# Side-chain swaps in a nanobody against a homing endonuclease

The target is a bacterial homing endonuclease LAGLIDADG domain-containing protein.

Target sequence: MQINKYLSWTYYMVDDVELDPLKVGKWMLFFNFNDQRTFFDKICEDVVIKKILQQTKCSSRPNPQGQGVAIFYLHIDDKHTHKKIIKYFIENNLIKKTKAGKFYNLSFKLDDQTRAGEYGDDFKAQLKLEEIINLSTGEFLI

Starting nanobody, numbered sequentially along its chain: EVQLVESGGGVVQPGGSLRLSCVASRIIVRNLNMAWYRQTPGNQRDWLATILTSGTTLYADSVKGRFTVSRDNAKNTVYLQMNSLRPEDTALYYCRDIDYGYWGQGTLVTVSS

However plausible they seem, the structures and binding effects described here are all computed, not measured.

## T53P

What happens when Thr53, in the nanobody's CDR2 loop, becomes proline? The design comes out far ahead in the prediction and becomes the parent, the design on which further swaps are made.

Threonine hydrogen-bonds to the backbone of target Glu91, whereas proline rests against target Asn92. Elsewhere, binder Asn31 gains a backbone hydrogen bond to target Asn93, and binder Thr56 bonds to target Lys50, although binder Leu52 loses contact with target Phe39 and Ile43. Proline restricts the backbone, so it may hold the loop in a shape that suits this surface.

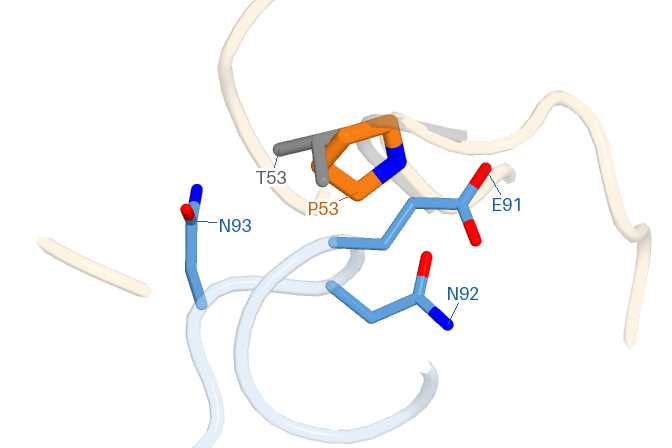
T53P, with the old side chain in gray, the new one in orange, and target Glu91, Asn92 and Asn93 in blue. In every panel, a dashed line is a polar contact in that particular model; a bond that most other predictions lack is treated as absent in the text.

## T56K

How does lysine fare in place of Thr56 in CDR2? It falls far behind the parent in the prediction, so threonine stays.

Threonine's hydroxyl bonds to target Lys50, but with lysine here the nanobody cannot be placed reliably on the target. A likely reason is that the swap removes a hydrogen-bond acceptor and brings two positive charges together.

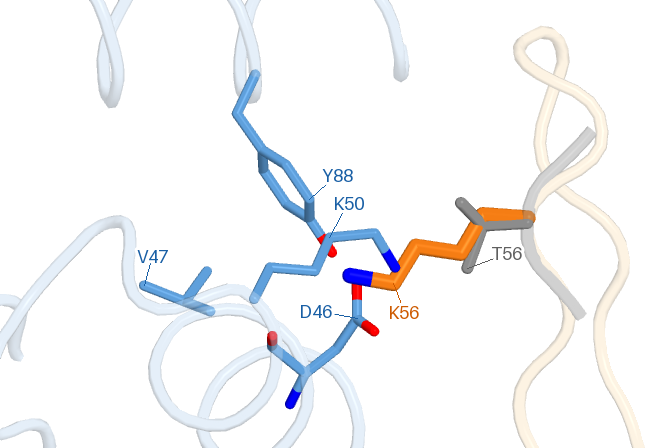
T56K laid onto the parent's pose, with target Asp46, Val47, Lys50 and Tyr88.

## I28L

Does it matter whether CDR1 carries isoleucine or leucine at position 28? The prediction puts the two about level, and Ile28 remains.

Neither side chain makes lasting contact with the target, so moving a methyl branch presumably leaves the interface undisturbed.

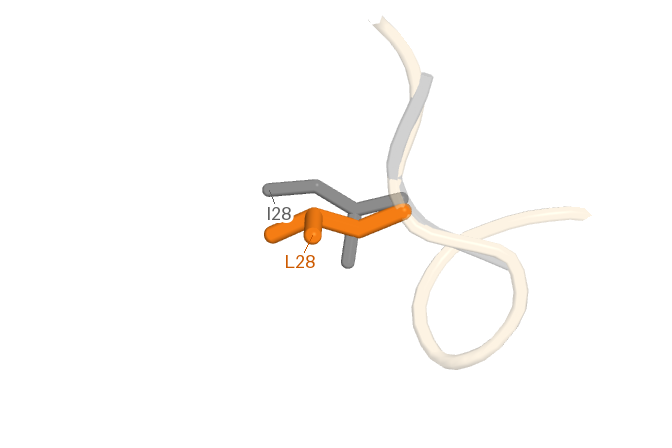
I28L, with no target residue near enough to draw.

## L58Y

What if Leu58 in CDR2 becomes tyrosine? This design comes out far behind in the prediction and is dropped.

Leucine lies against target Phe39, Lys42, Ile43 and Asp46, along one face of a helix. The tyrosine design has no dependable binding arrangement, perhaps because its rigid ring is too large for that space.

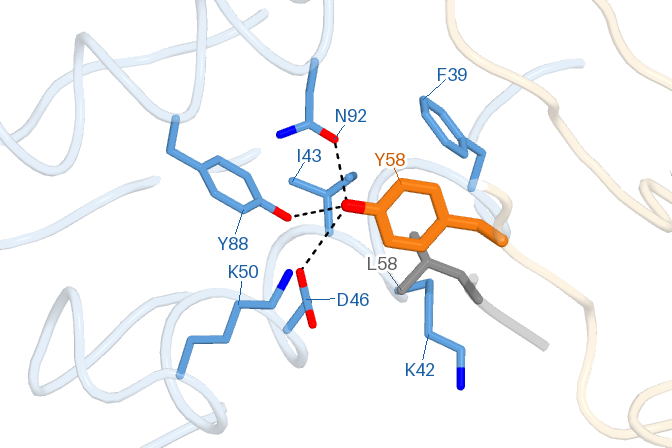
L58Y among target residues including Phe39, Lys42, Ile43 and Asp46.

## L58D

And if Leu58 becomes a small, charged aspartate? The prediction leaves it far behind the parent.

Leucine's fit along the helix gives way to an uncertain placement of the whole nanobody. A carboxylate is probably costly to bury beside target Phe39 and Ile43, and target Asp46 may repel it.

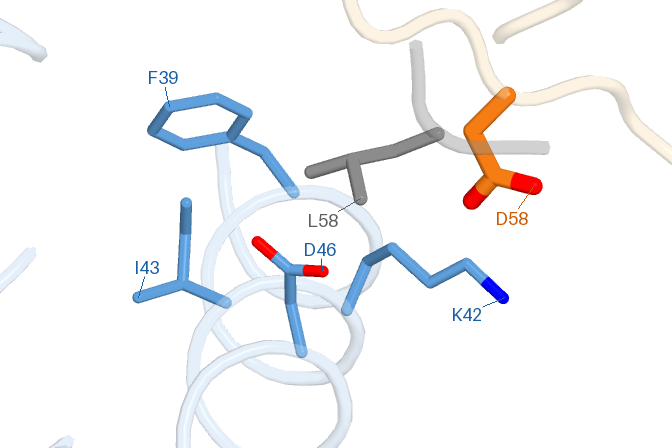
L58D beside target Phe39, Lys42, Ile43 and Asp46.

## L58Q

What does neutral, flexible glutamine do in place of Leu58? It too lands far behind in the prediction, and leucine is kept.

Again no trustworthy complex emerges. With aromatic, charged and neutral polar replacements all losing, the patch around target Phe39 and Ile43 seems to call for a nonpolar side chain of about leucine's size.

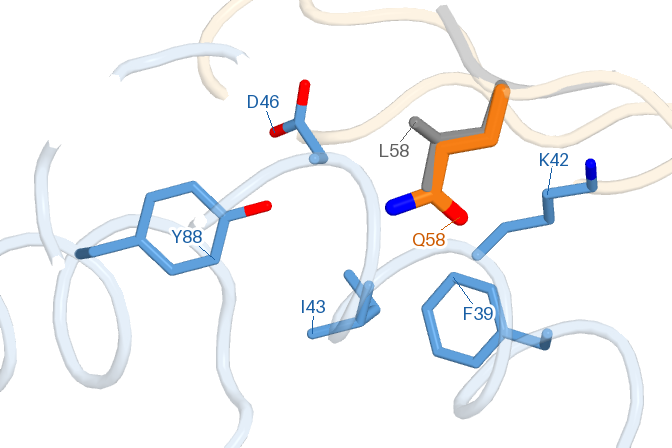
L58Q laid onto the parent's pose, with target Phe39, Lys42, Ile43, Asp46 and Tyr88.

## L32Y

What comes of exchanging Leu32 in CDR1 for tyrosine? The design comes out ahead in the prediction and is the new parent.

Both side chains only graze target Asn93. The gains appear in the binder's CDR3, where Arg96 now leans on target Asp35 and Ile98 on target Gln36. Tyrosine may help position that neighboring loop, but its own target contact does not explain the result.

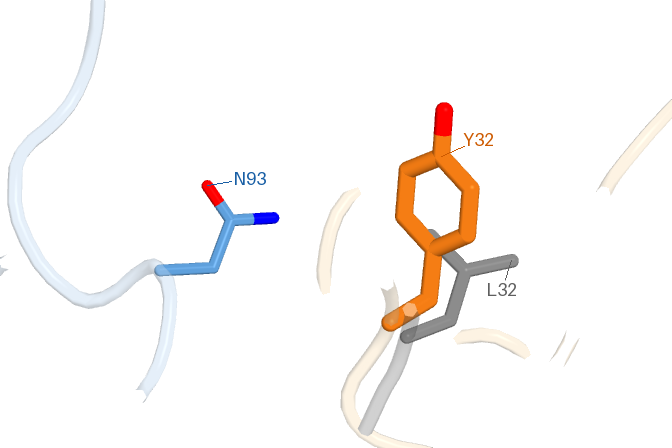
L32Y near target Asn93.

## I98M

How does methionine compare with Ile98 in CDR3? The prediction places it ahead, so Met98 is carried forward.

Isoleucine touches target Gln36 and Phe39, while methionine keeps only Phe39. Binder Leu52 regains contact with that ring as binder Asn33 loses it, and binder Arg96 no longer lies as snugly against target Asp35. The contacts offer no clear explanation, though a flexible, unbranched chain may fit the aromatic surface more comfortably.

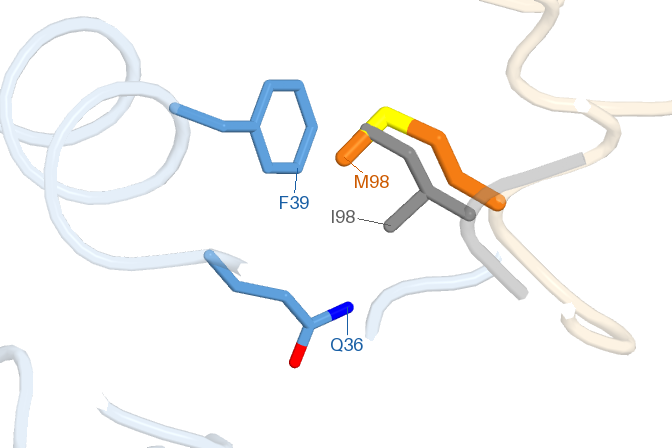
I98M with target Gln36 and Phe39.

## M98W

What happens if Met98 then becomes tryptophan? The design drops far behind in the prediction, and methionine stays.

Methionine sits against target Phe39, whereas the tryptophan design finds no convincing position on the target. Aromatic rings can pair well, but this site, which accepts isoleucine and methionine, probably lacks room for so broad a ring.

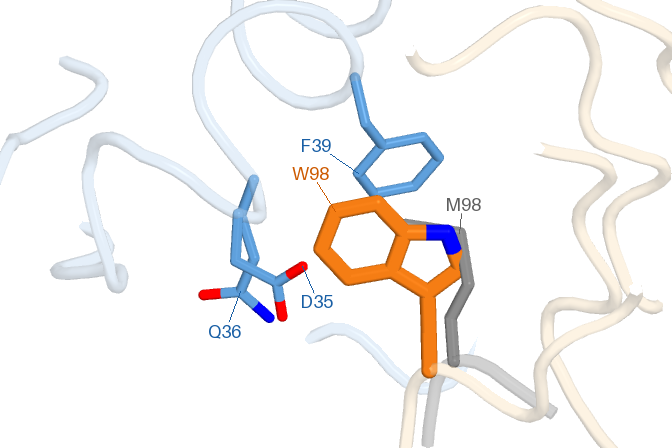
M98W with target Asp35, Gln36 and Phe39.

## L52F

Where does phenylalanine in place of Leu52 leave the design? Far behind the parent in the prediction, so this CDR2 swap is discarded.

In the parent, leucine reaches target Phe39, Ile43 and Asn92. Phenylalanine loses Ile43, and its neighbors suffer too: binder Pro53 leaves target Asn92, and binder Ser54 loses its hydrogen bonds to that residue. The larger ring seems to lever the loop away.

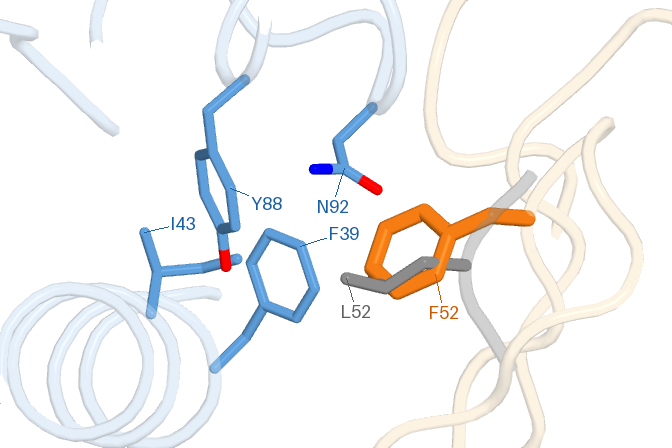
L52F with target Phe39, Ile43, Tyr88 and Asn92.

## D99E

What is the effect of lengthening Asp99 in CDR3 to glutamate? The design comes out behind in the prediction, and aspartate is retained.

Either acid touches target Asn93 and hydrogen-bonds to it, so the contacts do not account for the difference. Possibly the longer chain gives up more freedom to make the same bond.

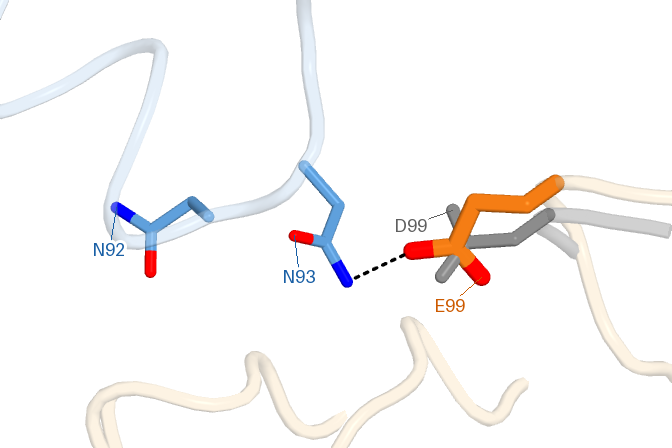
D99E beside target Asn92 and Asn93.

## Y32W

How does tryptophan do in place of Tyr32 in CDR1? It runs about even with the parent in the prediction, and tyrosine stays.

Tryptophan presses against target Asn93, which tyrosine merely brushes, but binder Asp99 loses both its hydrogen bond and its close contact with that residue. The gain and the loss may cancel.

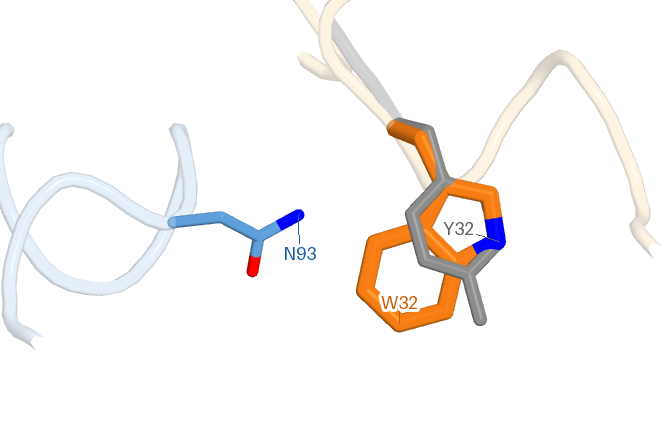
Y32W next to target Asn93.

## P53A

What if Pro53 in CDR2 becomes alanine? In the prediction, alanine comes out far behind, so proline is kept.

Proline rests on target Asn92, while alanine only skims target Glu91 and Asn93. Binder Tyr37 gains contact with target Asp35, but the bond from binder Thr56 to target Lys50 disappears. That bond arrives with proline and leaves with it, supporting the idea that proline shapes the loop in a way threonine and alanine do not.

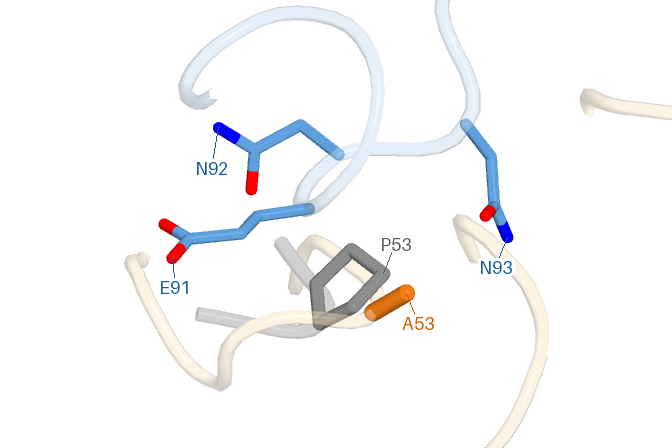
P53A with target Glu91, Asn92 and Asn93.

## Y59F

What follows from turning Tyr59 in CDR2 into phenylalanine? The prediction is essentially a tie, and the parent stands.

Both rings make only glancing contact with target Lys42, which suggests that tyrosine's hydroxyl adds little to the interface.

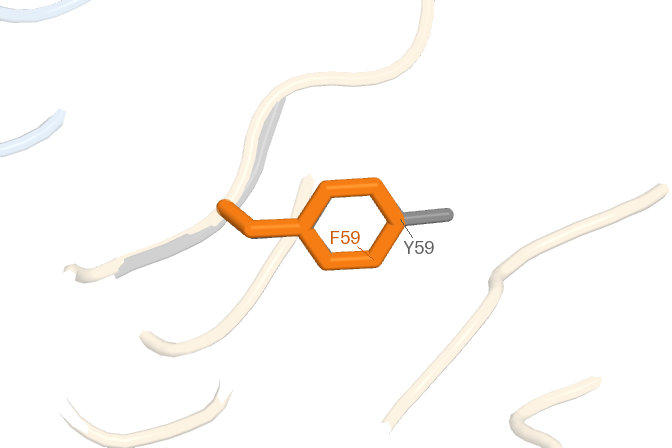
Y59F, with no target residue close enough to show.

## N33D

How does the design respond when Asn33 in CDR1 becomes aspartate? It ends up far behind in the prediction and is set aside.

Asparagine hydrogen-bonds to the backbone of target Asn92, and with aspartate the modelled complex becomes unreliable. The two are nearly the same shape, but aspartate cannot donate a side-chain hydrogen bond and would probably point a negative charge at a backbone oxygen.

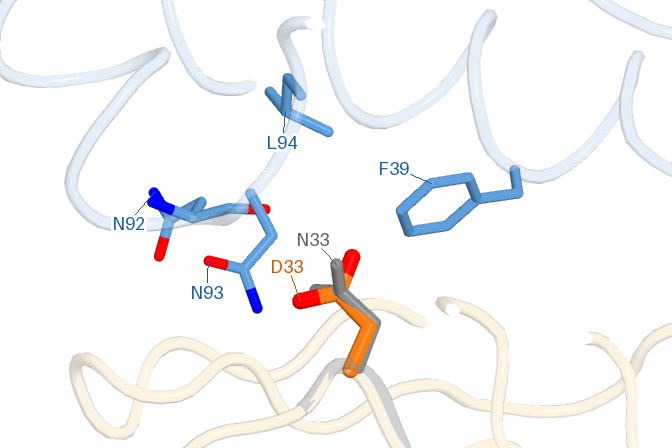
N33D laid onto the parent's pose, with target Phe39, Asn92, Asn93 and Leu94.

## R96K

What changes when lysine replaces Arg96 in CDR3? The design comes out roughly level in the prediction, so arginine remains.

Both form a salt bridge with target Asp35, and in the lysine design binder Tyr37 gains a hydrogen bond to that residue. The positive charge appears to matter more than the group carrying it.

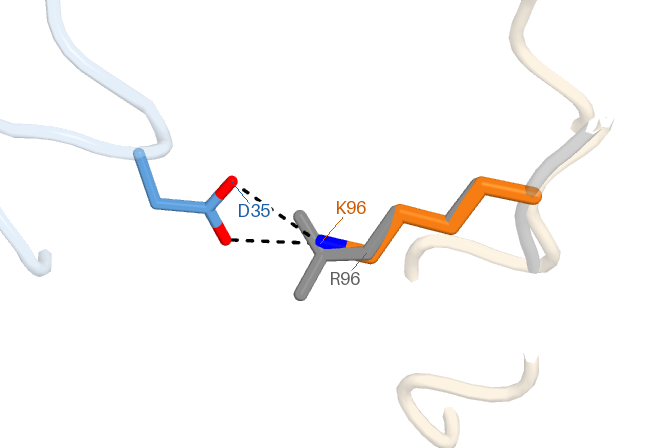
R96K with target Asp35.

## N31G

What does glycine do in place of Asn31 in CDR1? It is neither ahead nor behind in the prediction, and the parent is unchanged.

This position bonds to target Asn93 through its own backbone. Glycine keeps that bond, which probably explains why the side chain can go.

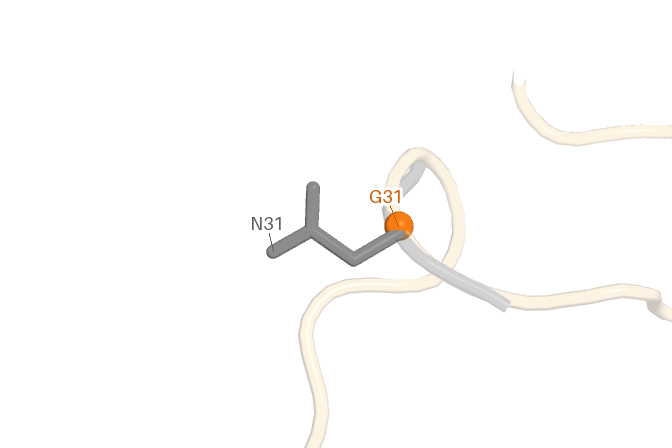
N31G, with no target residue within drawing range.

## The design with L32Y/T53P/I98M

The best design overall carries L32Y/T53P/I98M. It comes out far ahead of the starting nanobody in the prediction, and its interface is modelled with confidence.

Final sequence: EVQLVESGGGVVQPGGSLRLSCVASRIIVRNYNMAWYRQTPGNQRDWLATILPSGTTLYADSVKGRFTVSRDNAKNTVYLQMNSLRPEDTALYYCRDMDYGYWGQGTLVTVSS

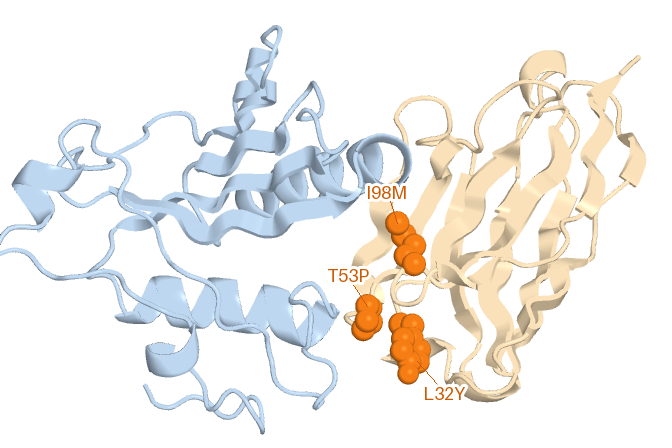
The final complex, with the target in pale blue, the binder in pale orange and the L32Y/T53P/I98M side chains as orange spheres.

## What this target wants from a binder

The predictions favor a close-fitting, nonpolar center around target Phe39 and Ile43. Binder Leu52, Leu58 and Met98 supply it, with Trp47 and Thr50 also touching Phe39. They disfavor aromatic rings at binder positions 52, 58 and 98, and polar side chains at 58.

Along target Glu91 to Asn93, the predictions favor proline at binder position 53, with hydrogen bonds from binder Asn33, Ser54 and Asp99. An acid at 33 and a longer acid at 99 are best avoided. Binder position 32 does well with tyrosine or tryptophan, perhaps indirectly.

The target's charged residues are best met by complementary partners in these models: arginine or lysine at binder position 96 for target Asp35, and threonine rather than lysine at 56 for target Lys50. Binder Asp61 also pairs with target Lys42, though no swap tests it. Binder positions 28, 31 and 59 tolerate the swaps tried, with little predicted gain or loss.